Side-chain choices in a minibinder against a DUF2200 protein

The target is a bacterial protein containing a DUF2200 domain. Its binding site spans several helices and an adjoining loop, mixing nonpolar patches with charged side chains.

Target sequence: MHRLFTMSFATIYPLYVQKVERKGHTREELNEVLEWLTGFDEAALERHIAAGTTVQELFEDAQLNPNASLITGVICGIRVEEIEDPLMQKIRYMDKLVDELARGKKMTSILRAA

Starting minibinder, 71 residues: SVVANLTRSHAREMGMSYEDALFLLQVAFYDGDEDDDEDLEGGAEAYFARYSEEELRAMFAEFGEVLEANQ

Predicted starting complex, target first:
Amino acid sequence: MHRLFTMSFATIYPLYVQKVERKGHTREELNEVLEWLTGFDEAALERHIAAGTTVQELFEDAQLNPNASLITGVICGIRVEEIEDPLMQKIRYMDKLVDELARGKKMTSILRAA
Amino acid sequence: SVVANLTRSHAREMGMSYEDALFLLQVAFYDGDEDDDEDLEGGAEAYFARYSEEELRAMFAEFGEVLEANQ
Repeated sequence: MHRLFTMSFATIYPLYVQKVERKGHTREELNEVLEWLTGFDEAALERHIAAGTTVQELFEDAQLNPNASLITGVICGIRVEEIEDPLMQKIRYMDKLVDELARGKKMTSILRAA
Repeated sequence: SVVANLTRSHAREMGMSYEDALFLLQVAFYDGDEDDDEDLEGGAEAYFARYSEEELRAMFAEFGEVLEANQ
């Protein structure tokens, strides 16, 4: 079992906040991306952070956006659409979208539409 | 490598696996060009080799401060 699956989302989230804020973007924009991907609202994300929900549990509870399969591209040598493990792919979808926000892509491009 | 040594040291300090520490470093600081990343061998470890030891130590220090502030 990949150790990453049992890491709490609360460990990852503040790093995402710092990354996007360092690039001039807001925590609210980050939350919008996360909410789009997972189907959670802000209150649900806050509850998962407070509860120490693991990344695995987070995505098991999530209603993944049906357009998540439109997420393609590379992050750090990994092409996300080619990942075979479903949970790892969902984690890398999240990582890819946050990277796109940090790079200054438009929200309309980040939040994939069919 | 300097990246591997610092990642291992930080992982030990924080009580997490090497892979977890490397992933979190990537989460916090990865800023690579998407097209250039397709040619990377070694993934995150190879990417972070572009930074000096001083820069990497600063990244891990910042990373630790963020995690402590949010625990």

In the starting design, the binder's second helix lies across target Leu4, Met7, Leu15, Tyr16 and Ile91. The acidic loop that follows reaches target Lys23, Arg103 and the target loop from Val74 to Arg79, while the binder's fourth helix meets target Pro14, Leu15 and Gln18. All structures and binding outcomes here are computed predictions, not laboratory measurements. Each round mutates the best design so far and compares the variant with it.

Round 1. What happens with Asp37Tyr in the binder's loop and Tyr47Leu in its third helix? Result: The variant is predicted to bind worse, so the starting design stays. Both original residues only graze the target loop, whereas Tyr37 rests against target Ile75 and Leu47 against target Cys76. However, binder Gln26 loses its hydrogen bond to target Arg92, and binder Tyr30 its packing against target Cys76. The new contacts may be worth less than those lost.

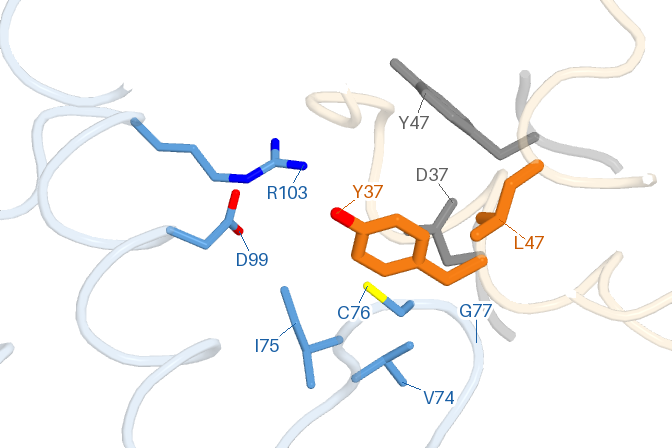
Asp37Tyr and Tyr47Leu near target Val74, Ile75, Cys76 and Gly77, with old side chains in gray, new ones in orange and target residues in blue. Each close-up shows one of several predicted models, with close polar atoms joined by dashes; some don't hold up in repeat predictions, and the text doesn't count them.

Round 2. How does the design fare with Phe23Tyr in the second helix and Asp37Glu in the loop? Result: The pair is expected to enhance affinity and is carried forward. Tyr23 keeps the ring's contacts with target Leu4, Ile91 and Arg92, adds target Met7 and Ile12, and hydrogen bonds to target Asp95, which loses its bond to binder Gln26. Glu37 only brushes target Arg79. Tyrosine plausibly suits a nonpolar pocket with a carboxylate at its edge, though neither mutation is tested alone.

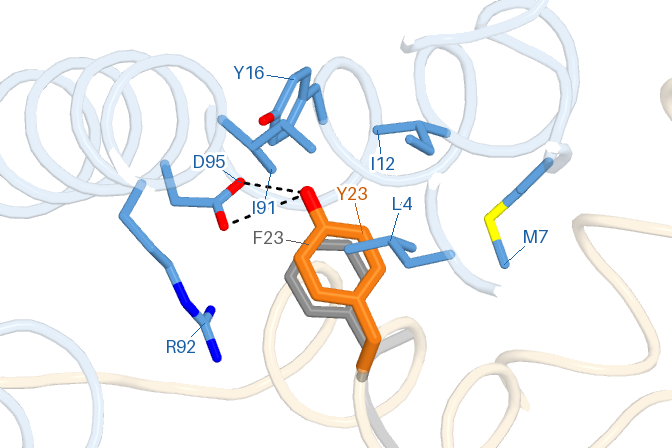
Phe23Tyr among target Leu4, Met7, Ile12, Ile91, Arg92 and Asp95.

Round 3. Does removing a loop charge with Glu34Gln matter? Result: The mutation is predicted to be helpful and is kept. By this stage Glu34 has no stable contact with the target, and neither does Gln34. Elsewhere, the backbones of binder Gln26 and Val27 gain hydrogen bonds to target Lys19, while binder Asp20 loses its bond to the backbone of target Leu4. Contacts at the mutated position do not explain the gain.

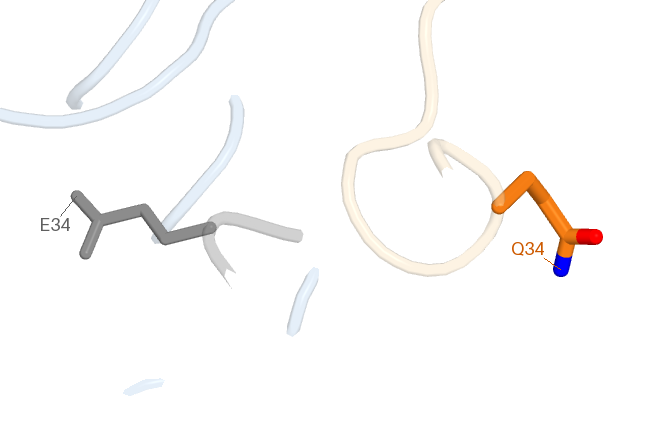
Glu34Gln, with the old binder laid onto the new pose and no target residue near enough to draw.

Round 4. What follows from Leu24Phe in the second helix and Asp33Tyr in the loop? Result: They are predicted to destabilize the complex greatly and are dropped. Leu24 touches target Met7, Thr11 and Leu15, but Phe24 retains only Met7. Tyr33 gives up the aspartate's salt bridge to target Arg103 and finds no lasting partner. Binder Tyr23 also loses contact with target Met7 and Ile12. A poorly fitting ring at position 24, the missing charge pair, or both could be responsible.

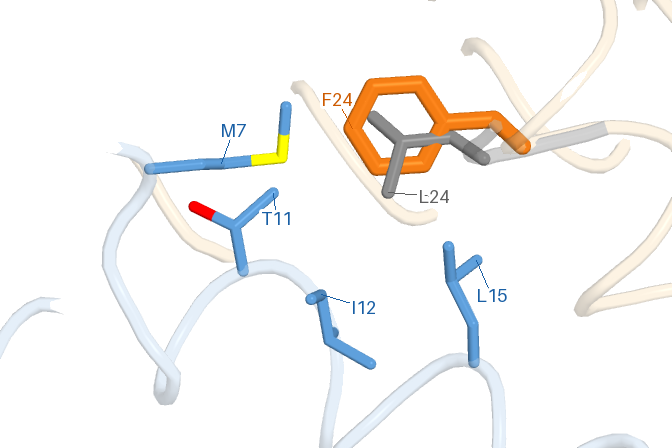
Leu24Phe beside target Met7, Thr11, Ile12 and Leu15.

Round 5. What is the effect of Tyr23Trp in the second helix with Glu37Met in the loop? Result: This variant is predicted to bind far worse, and the best design so far is unchanged. Beforehand, Tyr23 sits in its pocket, bonded to target Asp95, and Glu37 lies against target Val74. Afterward the binder cannot be placed reliably, so its contacts offer no explanation. In general terms, tryptophan is bulkier than tyrosine and lacks its hydroxyl, which might spoil the fit.

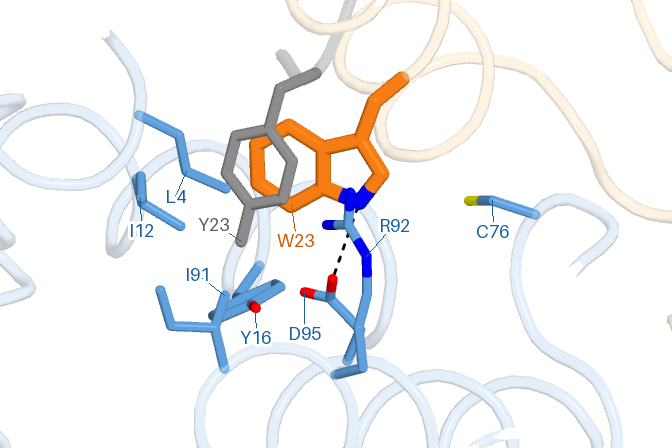
Tyr23Trp with target Leu4, Ile12, Tyr16, Ile91, Arg92 and Asp95.

Round 6. What if Glu37Met is paired instead with Phe29Glu, at the end of the second helix? Result: The combination is predicted to be harmless, but brings no gain and is not kept. Phe29 leans on target Arg22, whereas Glu29 only skims target Lys19 and Arg22, forming no salt bridge. Met37 loses the contact with target Val74. These contacts appear dispensable, and the tolerance of Met37 here points to Trp23 as the likelier problem in round 5.

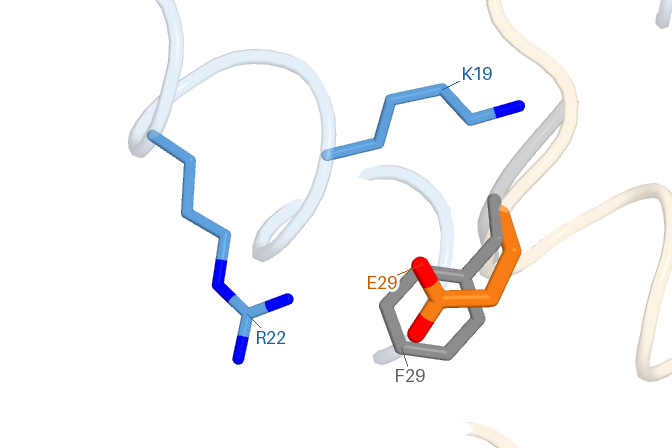
Phe29Glu near target Lys19 and Arg22.

Round 7. How do the loop mutations Asp31Pro and Leu40Ile affect binding? Result: They are expected to reduce affinity and are set aside. Asp31 forms a salt bridge with target Lys23, although it also lies near the like charge of target Asp99. Pro31 trades both for contact with target Arg103. Ile40 sits more loosely against target Val74 and Gly77 than leucine does. The lost salt bridge, proline's backbone constraint and the looser fit may each contribute.

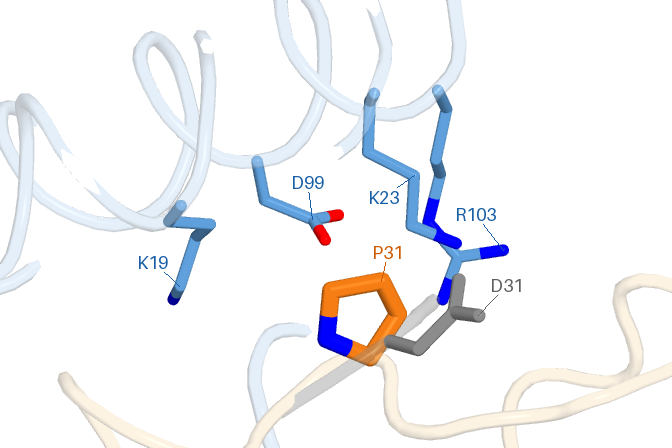
Asp31Pro with target Lys19, Lys23, Asp99 and Arg103.

Round 8. What do Gln26Tyr and Val27Trp, neighbors in the second helix, do together? Result: They are predicted to be very harmful, and neither is retained. Tyr26 still touches target Cys76 but lacks the glutamine's hydrogen bond to target Arg92. Val27 nestles among target Ile12, Leu15 and Tyr16, while Trp27 leaves Ile12 and extends to target Ile75, Cys76, Asp95 and Val98. The binder shifts, and its Tyr23 loses target Met7 and Ile12. The added bulk probably pushes the helix out of its seat.

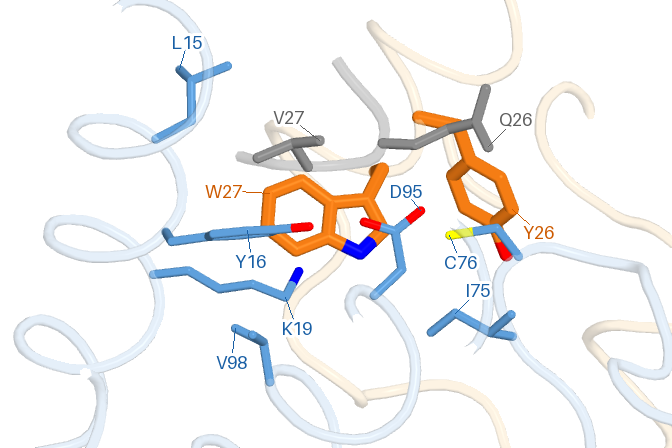
Val27Trp and Gln26Tyr among target Leu15, Tyr16, Lys19, Ile75, Cys76, Asp95 and Val98.

Round 9. What comes of Asp20Gln and Ala28Leu, also in the second helix? Result: The pair is predicted to stabilize the complex, giving a new best design so far. Asp20 touches only target Met7, while Gln20 also lies along target Arg3 and hydrogen bonds to its backbone. Leu28 keeps alanine's contact with target Leu15 and reaches target Gln18 as well. Both longer side chains seem to use available room, and the credit cannot be divided between them.

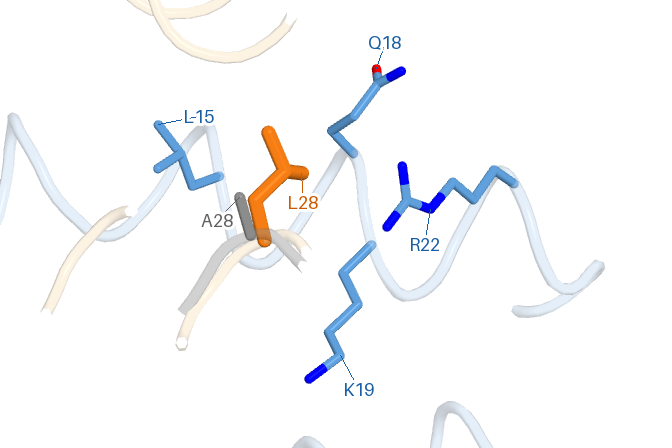
Ala28Leu beside target Leu15, Gln18, Lys19 and Arg22.

Round 10. Do Asp35Glu and Leu40Asp in the loop change the picture? Result: Affinity is expected to stay about the same, and neither is adopted. Glu35 keeps the aspartate's hydrogen bond to the backbone of target Gly77, adds another to that of Cys76, and contacts target Val74. Asp40 loses leucine's contacts with target Val74 and Gly77 and brings its charge near target Glu82. Gains and losses may cancel.

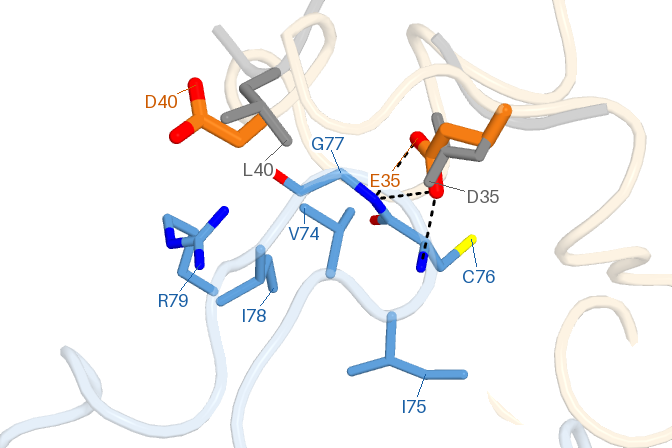
Asp35Glu and Leu40Asp along the target loop from Val74 to Arg79.

Round 11. How does the binder respond to Asp39Val in the loop and Phe63Leu in the fourth helix? Result: It is predicted to bind better, and both mutations are carried forward. Position 39 has no persistent target contact with either side chain. Phe63 has none either, but Leu63 joins the binder residues gathered around target Leu15. That packing is a plausible cause, although an indirect effect of removing the loop charge cannot be excluded.

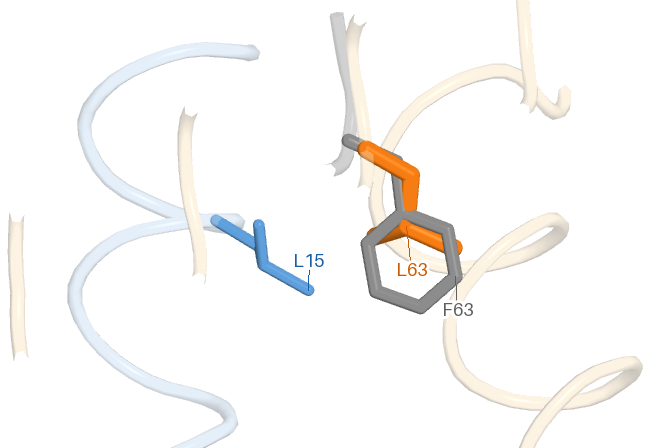
Phe63Leu next to target Leu15.

Round 12. What about Gly32Asp in the loop with Val66Gln in the fourth helix? Result: The pair is predicted to be neutral and is not kept. Gly32 hydrogen bonds through its backbone to target Asp99, whereas Asp32 merely grazes target Arg103. Gln66 retains valine's contact with target Gln18 but not with Leu15. Binder Asp33 loses its salt bridge to target Arg103 as binder Glu37 gains one to target Lys96, so the loop may be exchanging interactions of similar value.

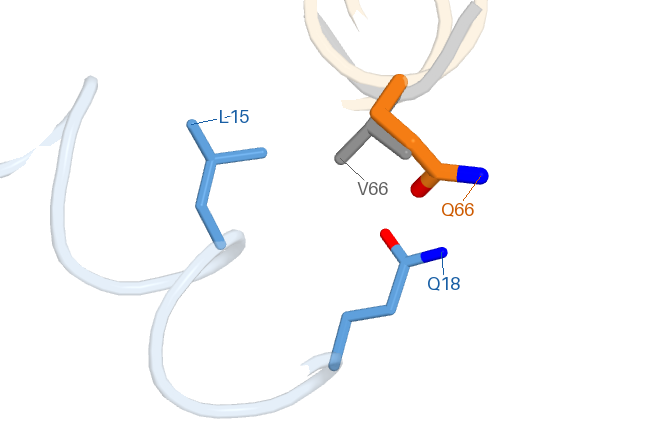
Val66Gln near target Leu15 and Gln18.

Round 13. What does Val66Ile do on its own? Result: It is predicted to be harmless, with no advantage, so valine stays. Both side chains meet target Leu15 and Gln18, and the extra carbon finds no new partner. Binder Glu62 loses its hydrogen bond to target Gln18, apparently at little cost.

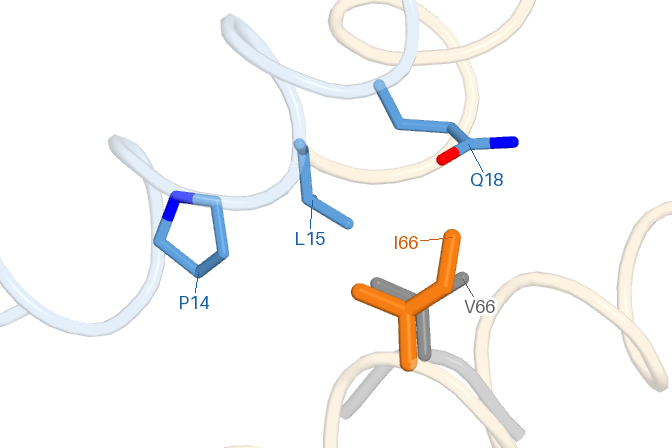
Val66Ile near target Pro14, Leu15 and Gln18.

Round 14. How do Leu67Phe and Asn70Val, toward the end of the fourth helix, compare? Result: The variant is predicted to bind about as well, and the best design so far stands. Phe67 loses leucine's contact with target Leu15, while Val70 rests on target Pro14 just as asparagine does. This end of the helix seems tolerant, though new contacts from binder Leu28 to target Lys19 and Arg22 could be compensating.

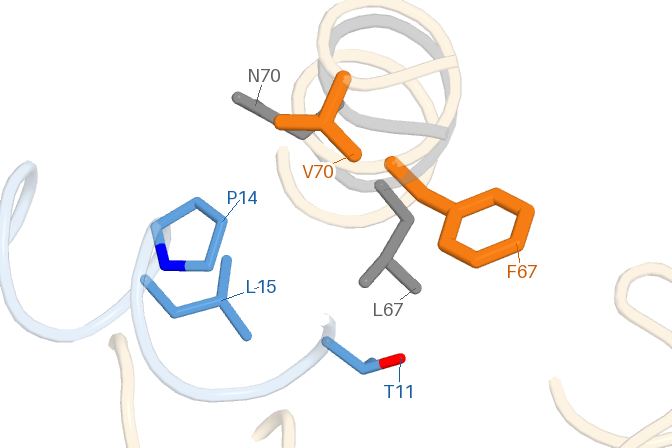
Leu67Phe and Asn70Val with target Thr11, Pro14 and Leu15.

Round 15. What happens with Gln26Glu in the second helix and Glu68Arg in the fourth? Result: The predicted stability of the complex is essentially unchanged, and neither is retained. Glu26 stays against target Cys76, turns the hydrogen bond with target Arg92 into a salt bridge, and gains a backbone hydrogen bond to target Lys19. Position 68 has no regular target partner in either form. The cost of stripping water from a carboxylate may offset the new charge pair.

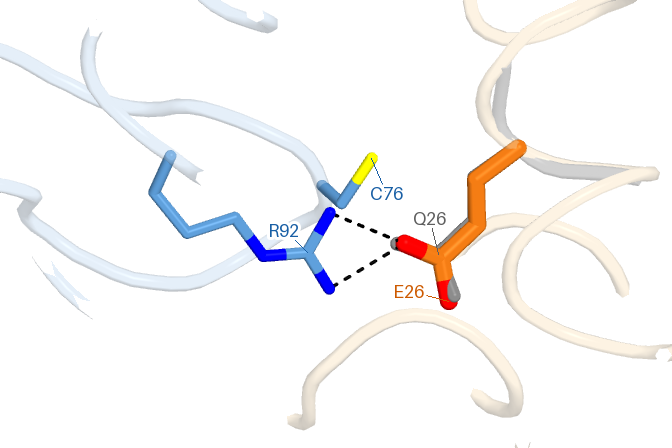
Gln26Glu beside target Cys76 and Arg92.

Round 16. Does Glu62Gln in the fourth helix make a difference? Result: It is expected to leave affinity about the same, so glutamate stays. Glu62 has a hydrogen bond to target Gln18 and a salt bridge to target Arg22, and Gln62 maintains neither. These links probably add little, perhaps because water competes well for them.

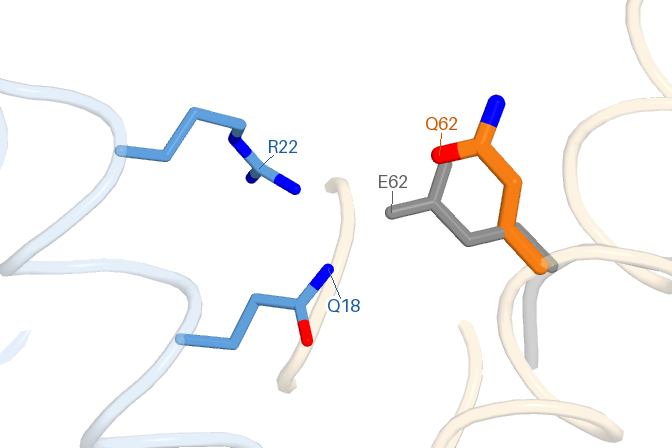
Glu62Gln near target Gln18 and Arg22.

The best design overall is the variant from round 11, which carries Asp20Gln, Phe23Tyr, Ala28Leu, Glu34Gln, Asp37Glu, Asp39Val and Phe63Leu. It is predicted to bind far better than the starting design, and its interface is modelled with confidence.

Final sequence: SVVANLTRSHAREMGMSYEQALYLLQVLFYDGDQDDEEVLEGGAEAYFARYSEEELRAMFAELGEVLEANQ

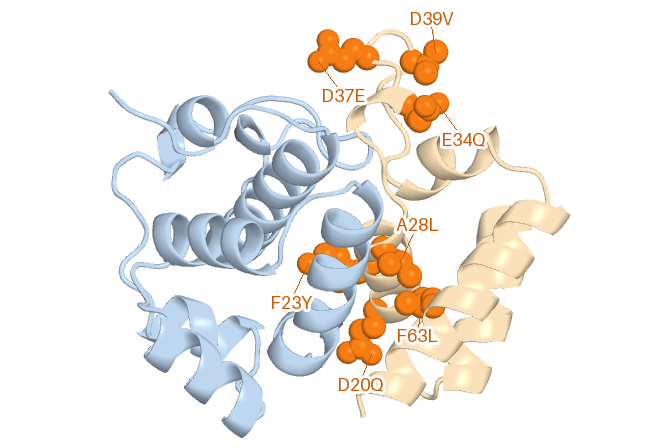
The whole final complex, with the target in pale blue, the binder in pale orange and side chains that differ from the start as orange spheres.

The predictions favor a binder whose second helix carries the interface with closely fitted side chains. Tyrosine at binder position 23 combines nonpolar packing with a hydrogen bond to target Asp95. Aliphatic residues at binder positions 24, 27 and 28, joined by leucine at 63, surround target Leu15. Glutamine at binder position 20 reaches the backbone of target Arg3, and either glutamine or glutamate at 26 can engage target Arg92. In the binder's loop, the favored designs keep Asp31 and Asp33 opposite target Lys23 and Arg103, with uncharged residues at 34 and 39. Binder positions 29, 62, 66, 67 and 70 appear more forgiving.

The predictions disfavor variants with tryptophan at binder position 23, aromatic rings at 24, 26 and 27, or replacements for the aspartates at 31 and 33. Most of these preferences are inferred from paired mutations, but together they suggest that preserving the seat of the second helix matters more than adding contacts around it.